# Fitting a minibinder to a bacterial DUF4031 protein

A histidine projects from a strand of our target, a bacterial DUF4031 domain-containing protein, into a site it shares with aromatic residues, a serine-bearing loop and an arginine-rich helix. The binder is a helical protein of 91 residues.

Target sequence: MPVYVDKPIYEFKGMIMCHMIADTLEELHEMADKIGMKREWFQKNASFPHYDIPKMRREKAVKLGAIEVNRRELVYKMREIREKGNA

Starting binder: SDEDLYDFLLYLGMTLSDARGGGLSRRSFRQIYEEFRDAASGNAEGRRVARRVRRVLDNPDPTPREYRAAYRALYRFIKSEIAELRRRRRQ

Predicted complex (target, then binder):
Amino acid sequence: MPVYVDKPIYEFKGMIMCHMIADTLEELHEMADKIGMKREWFQKNASFPHYDIPKMRREKAVKLGAIEVNRRELVYKMREIREKGNA
Amino acid sequence: SDEDLYDFLLYLGMTLSDARGGGLSRRSFRQIYEEFRDAASGNAEGRRVARRVRRVLDNPDPTPREYRAAYRALYRFIKSEIAELRRRRRQ
């Protein structure tokens, strides 16, 4: 099931970061576990539920099947995911 | 459109909240600023916030305090706009 990662465009504390979202929280957390992210790093209270992942973890996620998206595609997926949750 | 604006502001809020504490690079903050500036062109308070942020980003040697203040001004405005648009989108 799809997990999405955007481009690693922002630098935080010396690491280049991107966002990771998924169609469901189950899929999101499964990928997070596989790439070594800790659950306390989950951004459940942000404007959209996601993980922030560094470039090295992003590379692993892509090898495991995460779909690379640009910014507009990420925003479109965010809308789709929100709307499915409302159905 | 207002729907596109709302979704875009959610994205910016997601990015800015993640970078709290001032670890966001100047290059990354300028990228976020440019996208905000373009999205806020039709909102007078948004344009005022954008000009405030631009002055700091165009300064070749801002203090860490000046940089953080610009960041917080942008972040607070985006949060306020998300909240306002949520009120208008009631289900």
């Amino acid at each position: 099931m799809p997990v999405y990662v955007d481009k690693p465009i922002y630098e935080f504390k010396g690491m280049i970061m991107c966002h990771m979202i998924a169609d469901t929280l189950e899929e999101l957390h499964e990928m997070a576990d596989k790439i070594g992210m800790k659950r306390e790093w989950f951004q459940k209270n942000a404007s959209f539920p996601h993980y922030d992942i560094p470039k090295m973890r992003r590379e692993k996620a892509v090898k495991l099947g995460a779909i690379e998206v640009n910014r507009r595609e990420l925003v479109y997926k965010m809308r789709e995911i929100r709307e499915k949750g409302n159905a | 459109s207002d729907e596109d604006l709302y979704d875009f502001l959610l994205y910016l809020g997601m990015t800015l909240s993640d970078a709290r504490g001032g670890g966001l690079s100047r290059r990354s903050f300028r990228q976020i600023y440019e996208e905000f500036r373009d999205a806020a062109s039709g909102n007078a308070e948004g344009r005022r916030v954008a000009r405030r942020v631009r002055r700091v980003l165009d300064n070749p040697d801002p203090t860490p305090r000046e940089y953080r203040a610009a960041y917080r001004a942008l972040y607070r405005f985006i949060k306020s706009e998300i909240a306002e648009l949520r009120r208008r989108r009631r289900q």

That histidine is H19. The binder's first helix lies across it, reaching the target's loop at S47 and the target's helix from R71 to R82, while a binder loop pairs with the backbone of target E11 and K13.

Structures and outcomes alike come from computational prediction, not measurement. Every mutation is in the binder, and each mutant is made from and compared with the template, the best design so far.

## 1. Y11->R

Mutant Y11->R behaves as a compromised binder in the prediction. In the template, this first-helix tyrosine rests against target H19, R71, L74 and V75, whereas the mutant cannot be placed reliably. Arginine probably suits the spot poorly because it removes an aromatic surface and brings positive charge toward target R71.

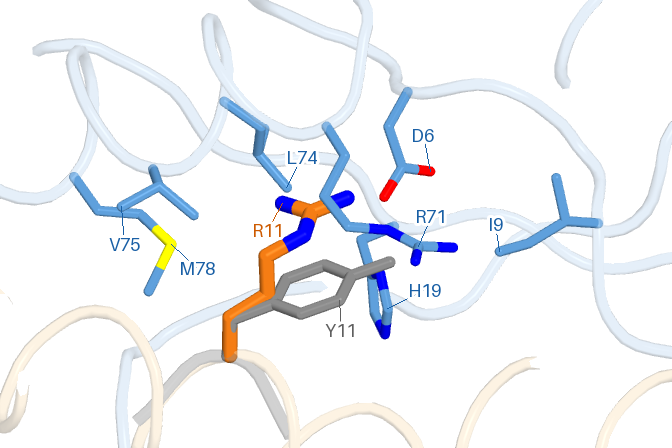
Y11->R is overlaid on the template's pose near target H19, R71, L74 and V75, with the old side chain gray, the new one orange and target residues blue. Each close-up shows one of several predicted models, with close polar atoms joined by dashes; only those that persist from model to model count as bonds in the text.

## 2. K79->M

The predicted verdict on K79->M is improved binding. The lysine, on the fourth helix, has no lasting contact with the target, while methionine grazes target S47. Elsewhere, binder E3 gains a salt bridge to target R82, and binder Y11 reaches target M78. An uncharged side chain may sit more comfortably beside the target loop. This mutant becomes the template.

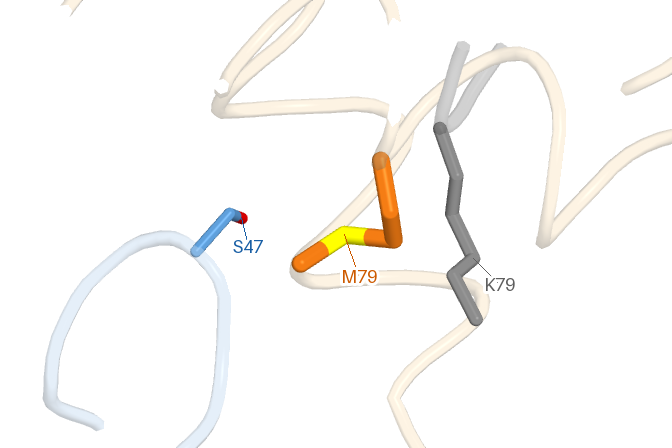
K79->M is shown beside target S47.

## 3. Y6->D and E35->F

The mutant with Y6->D and E35->F is predicted to bind the target far worse. Binder Y6, on the first helix, leans on target R82, and binder E35, on the second, brushes target Y10 and R71. The mutant has no trustworthy pose. Losing either the ring or the acid near an arginine could hurt, but their effects cannot be separated.

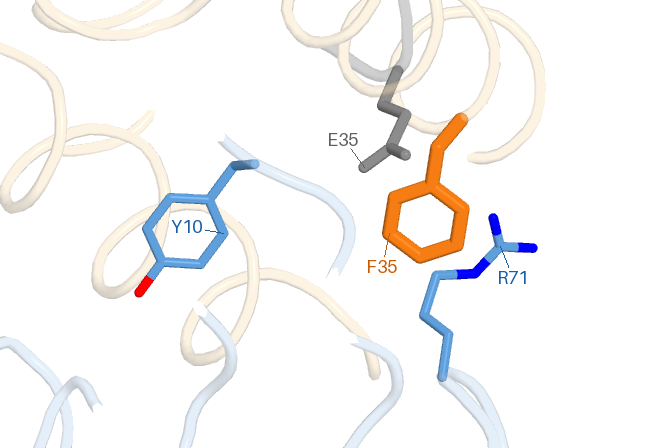
E35->F is shown with target Y10 and R71.

## 4. D18->A

Set against the template, D18->A is computed to be an equivalent binder. The first-helix aspartate lies against target F12; alanine makes only glancing contact with target Y10, F12 and D52, and binder D7 picks up target V75. The carboxylate seems dispensable, but the template stays as it is.

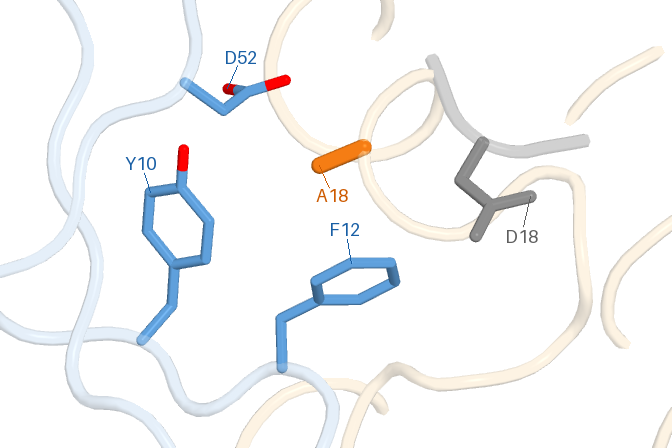
D18->A is shown with target Y10, F12 and D52.

## 5. F8->V

Mutant F8->V behaves as an improved binder in the model and becomes the template. Phenylalanine only skims target R71 and V75, and valine makes no persistent contact. Along the same helix, binder Y6, D7 and L10 gain contacts with target R79, V75 and M78, respectively. Binder E3 loses its contacts with target R79 and R82 but also escapes the like charge of target E83. The smaller residue may let the helix settle better.

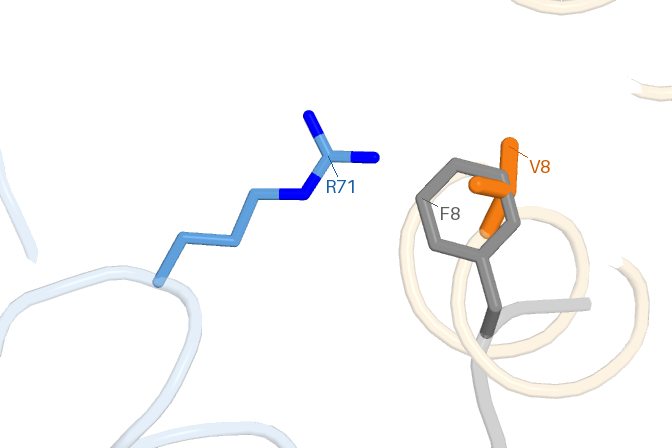
F8->V is shown beside target R71.

## 6. S17->W

The computed verdict on S17->W is greatly reduced binding. This first-helix serine hydrogen-bonds to target Q43 and sits against target A46. Tryptophan keeps these and adds target N45, but binder M14 loses its backbone hydrogen bond to target H50 and its contact with L74, and binder M79 leaves target A46. Binder D18 gains a hydrogen bond to target H50 while pressing against the like-charged target D52. The large ring appears to disturb how its neighbours sit.

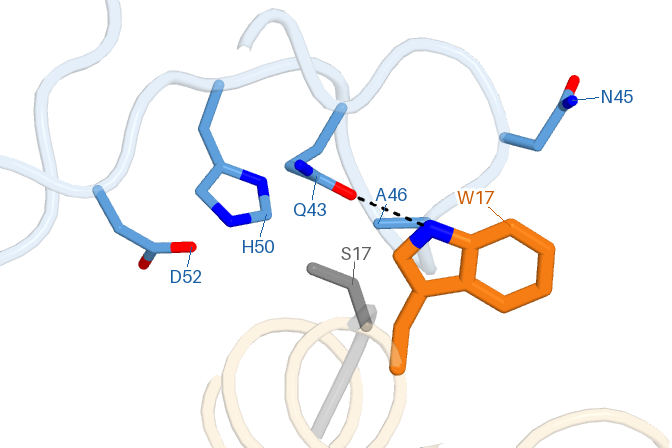
S17->W is shown with target Q43, N45, A46, H50 and D52.

## 7. L10->M

The L10->M mutant is expected to bind the target about as well. Either residue, on the first helix, makes a backbone hydrogen bond to target S47 and touches target M78. Methionine also spreads onto target S47 and F48, without evident benefit, so leucine stays.

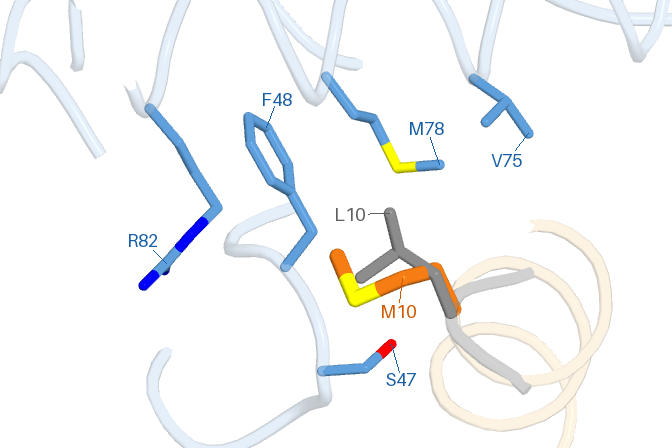
L10->M is shown with target S47, F48 and M78.

## 8. L10->Y and M14->T

Against the template, the mutant with L10->Y and M14->T is a far weaker predicted binder. Binder M14 normally nestles among target H19, F48, H50, L74 and M78, and it joins binder L10 in backbone hydrogen bonding to the target loop. No reliable pose emerges for the mutant. Tyrosine may be too bulky, or the beta-branched threonine may strain the first helix; neither is tested alone.

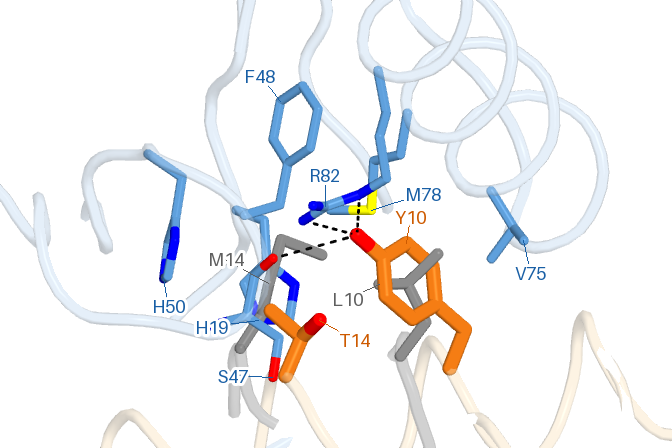
L10->Y and M14->T are shown with target H19, S47, F48, H50 and M78.

## 9. R89->G

Mutant R89->G is modelled as a binder equivalent to the template. The arginine, near the end of the fourth helix, sits close to target R79, and glycine makes no regular contact. Any repulsion relieved is presumably small, and the mutation is not kept.

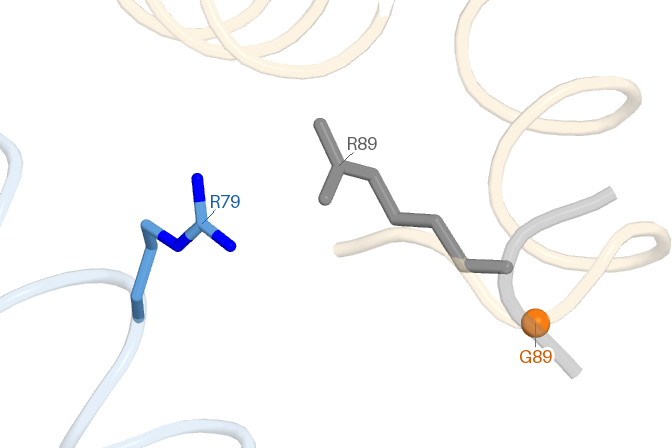
R89->G is shown beside target R79.

## 10. L9->P and G23->K

For L9->P with G23->K, the predicted verdict is sharply reduced binding. Binder L9 lightly touches target S47, and binder G23, in the loop, pairs backbone to backbone with target K13. The mutant's placement is uncertain. Proline could break the first helix, and lysine could resist a turn that glycine adopts easily, so either may be responsible.

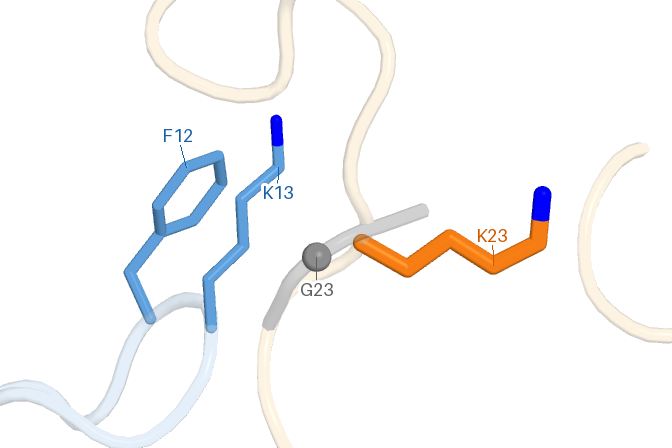
G23->K is overlaid on the template's pose near target F12 and K13.

## 11. M14->P and D18->A

The mutant with M14->P and D18->A binds the target far worse in the prediction. Of methionine's partners, proline retains only target H50. Binder A18 meets target D52 and binder A19 meets target F12, but binder L10 loses its hydrogen bond to target S47, and binder Y6 and S17 lose packing. Since D18->A alone is neutral on an earlier template, proline is the likely cause, removing a large side chain and distorting the helix.

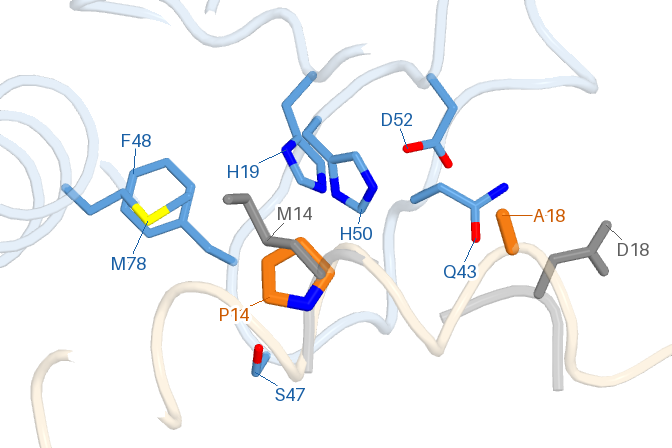
M14->P and D18->A are shown with target H19, S47, H50, D52 and M78.

## 12. L24->V and M79->D

Compared with the template, the mutant with L24->V and M79->D is computed to be a weaker binder. In the binder loop, valine touches target F12 as leucine does. Aspartate only grazes target S47, where methionine rests against both A46 and S47. Binder M14 loses target L74, although binder T15 and R27 gain contacts with target H19 and E11. I suspect the aspartate, but the pair does not isolate it.

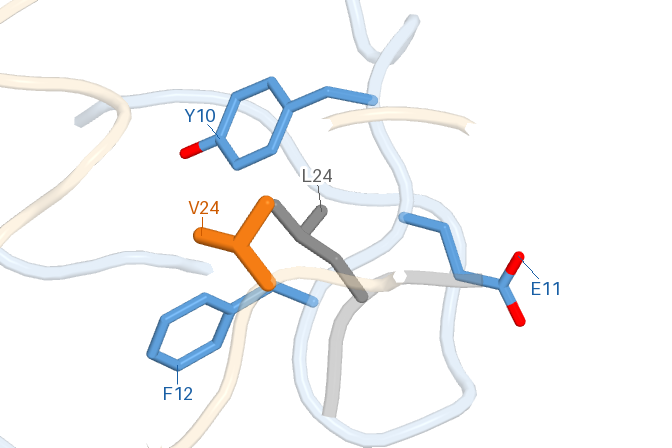
L24->V is shown with target Y10, E11 and F12.

## 13. D18->A and R86->E

The mutant with D18->A and R86->E behaves as an improved binder in the model. Binder R86, on the fourth helix, hydrogen-bonds to the backbone of target S47 but lies against target R82; glutamate trades that arrangement for a salt bridge to R82. Binder A18 settles on target F12, while binder M14 and S17 lose some packing. The earlier neutrality of D18->A points to the charge reversal, though alanine may contribute in this background. Both mutations enter the template.

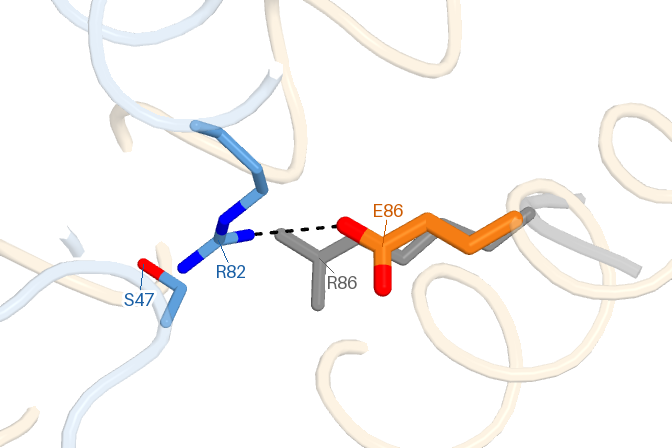
R86->E is shown with target S47 and R82.

## 14. M14->S

The predicted verdict on M14->S is essentially unchanged binding. Serine gives up methionine's packing against target H19, F48, H50 and M78, but preserves the backbone hydrogen bonds to target S47 and H50 and adds its own to S47 and the F48 backbone. Binder Y11 also gains target V75, and binder R89 pairs with target E83. Polar contacts apparently can compensate for lost packing here. The template keeps methionine.

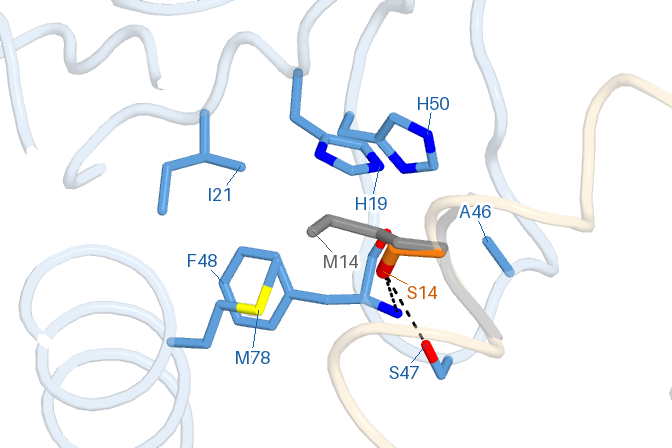
M14->S is shown with target H19, S47, F48, H50 and M78.

## 15. G13->I

The G13->I mutant is predicted to bind the target far worse. This first-helix glycine just meets target A46 and S47. Isoleucine still brushes S47, but binder L10 and M14 lose their backbone hydrogen bonds to it, even as binder Y6 gains a hydrogen bond to target R82. The branched side chain probably holds the target loop away from the helix.

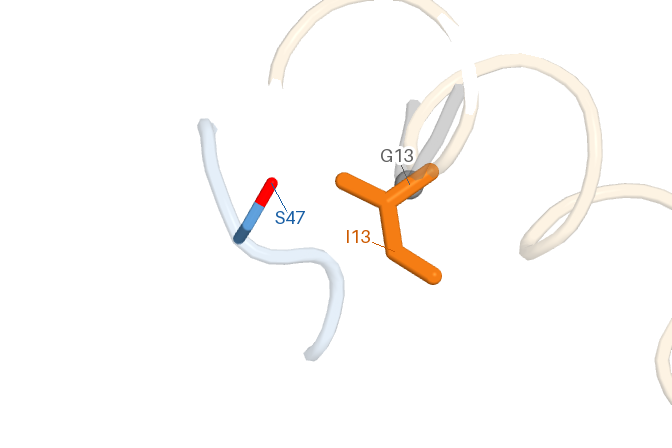
G13->I is shown beside target S47.

## 16. G13->N

Set against the template, G13->N is a weaker binder in the model. Asparagine turns glycine's light touch into hydrogen bonds with target S47, yet binder M14 loses its backbone bond to that serine and binder L10 its packing there. Binder A18 also shifts from target F12 to D52. The penalty is milder than with isoleucine, perhaps because the new bonds partly repay the crowding. Glycine stays.

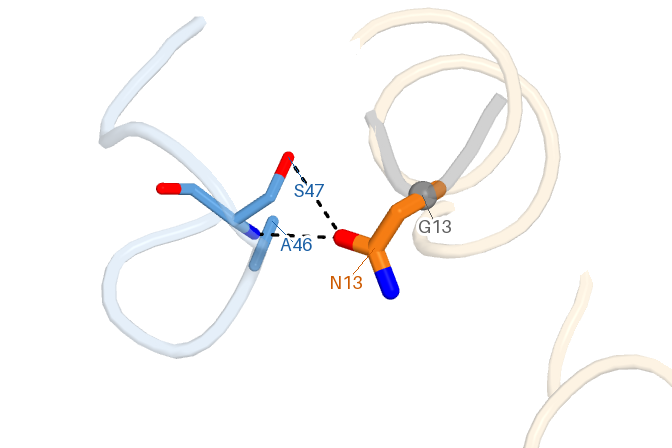
G13->N is shown with target A46 and S47.

## 17. S28->F and E86->Q

The mutant with S28->F and E86->Q is modelled as a compromised binder. On the second helix, phenylalanine keeps serine's contact with target Y10 but cannot hydrogen-bond to the backbone of target E11, and binder S25 loses its backbone pairing there too. Glutamine reduces the salt bridge with target R82 to a passing contact. Each mutation removes a polar interaction, and either could explain the decline.

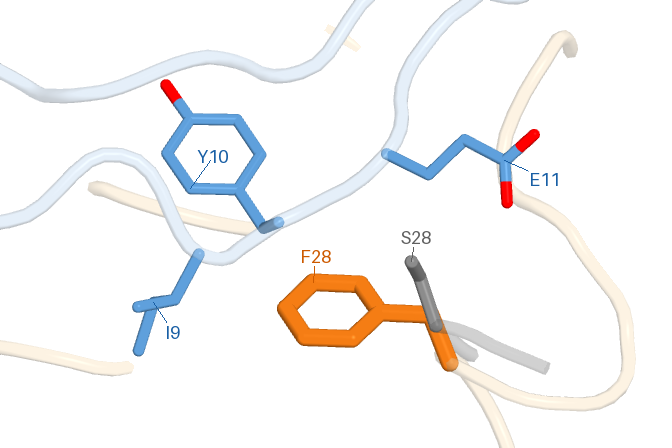
S28->F is shown with target I9, Y10 and E11.

## 18. Y71->I

The computed verdict on Y71->I is improved binding, and the mutation joins the template. Neither residue at this fourth-helix position makes a sustained contact with the target, so the contacts do not explain the gain. An effect on the binder's own fold is possible.

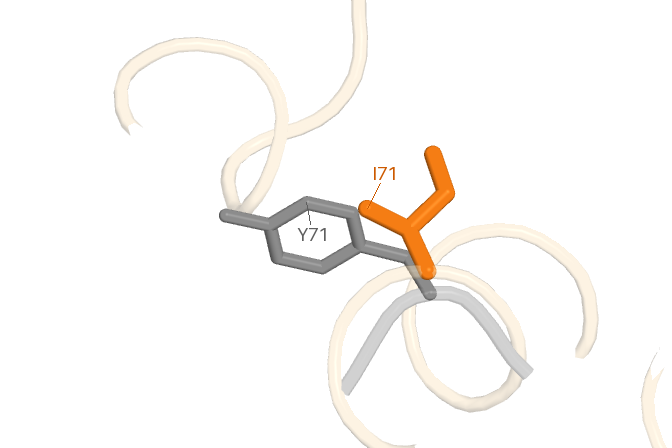
Y71->I is shown with no target residue near enough to draw.

## 19. S25->H

The S25->H mutant is expected to bind the target about as well. Both loop residues lie against target E11 and pair with its backbone, an interaction that needs no particular side chain. Binder R27 gains a salt bridge to target E11, while binder A19 loses target F12. Serine is retained.

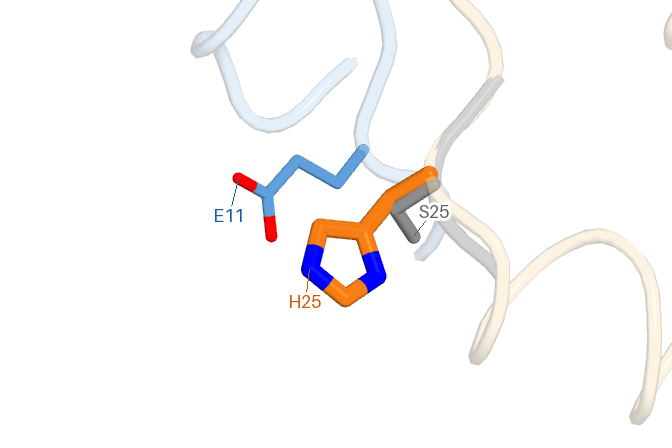
S25->H is shown beside target E11.

## The best design and what the target wants

The best design is mutant 18, which carries F8->V, D18->A, Y71->I, K79->M and R86->E. It is predicted to bind far better than the start, with a confidently modelled interface.

Final binder: SDEDLYDVLLYLGMTLSAARGGGLSRRSFRQIYEEFRDAASGNAEGRRVARRVRRVLDNPDPTPREYRAAIRALYRFIMSEIAELERRRRQ

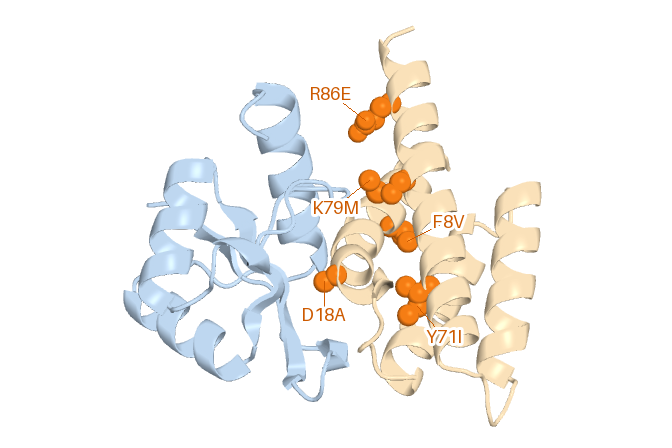
The final complex is shown with the target pale blue, the binder pale orange and side chains that differ from the start as orange spheres.

The predictions favor a first helix that lies close against the target's S47 loop, with backbone hydrogen bonds from binder positions 10 and 14. Small residues, G13 and S17, appear to make room for this. Position 10 accepts leucine or methionine, and position 14 accepts methionine for packing or serine for hydrogen bonding. Binder Y11 supplies an aromatic face to target H19, R71 and L74, and binder T15, never varied, hydrogen-bonds to target H19.

Around this core, the predictions favor acids facing the target's arginines: binder E86 pairs with target R82, binder E3 and D7 with target R79, and binder E35 with target R71, although none is tested alone. They also favor methionine at binder position 79, beside the target loop, and the aliphatic V8 and I71 over the original aromatics. Binder G23, S25 and S28 hold the target backbone at E11 and K13, with histidine tolerated at 25.

The changes to avoid, on these predictions, are added bulk at binder positions 13 and 17 and arginine at 11. Less certainly, since they come only in paired mutations, so are proline in the first helix, aspartate at 79 and a large hydrophobic residue at 28.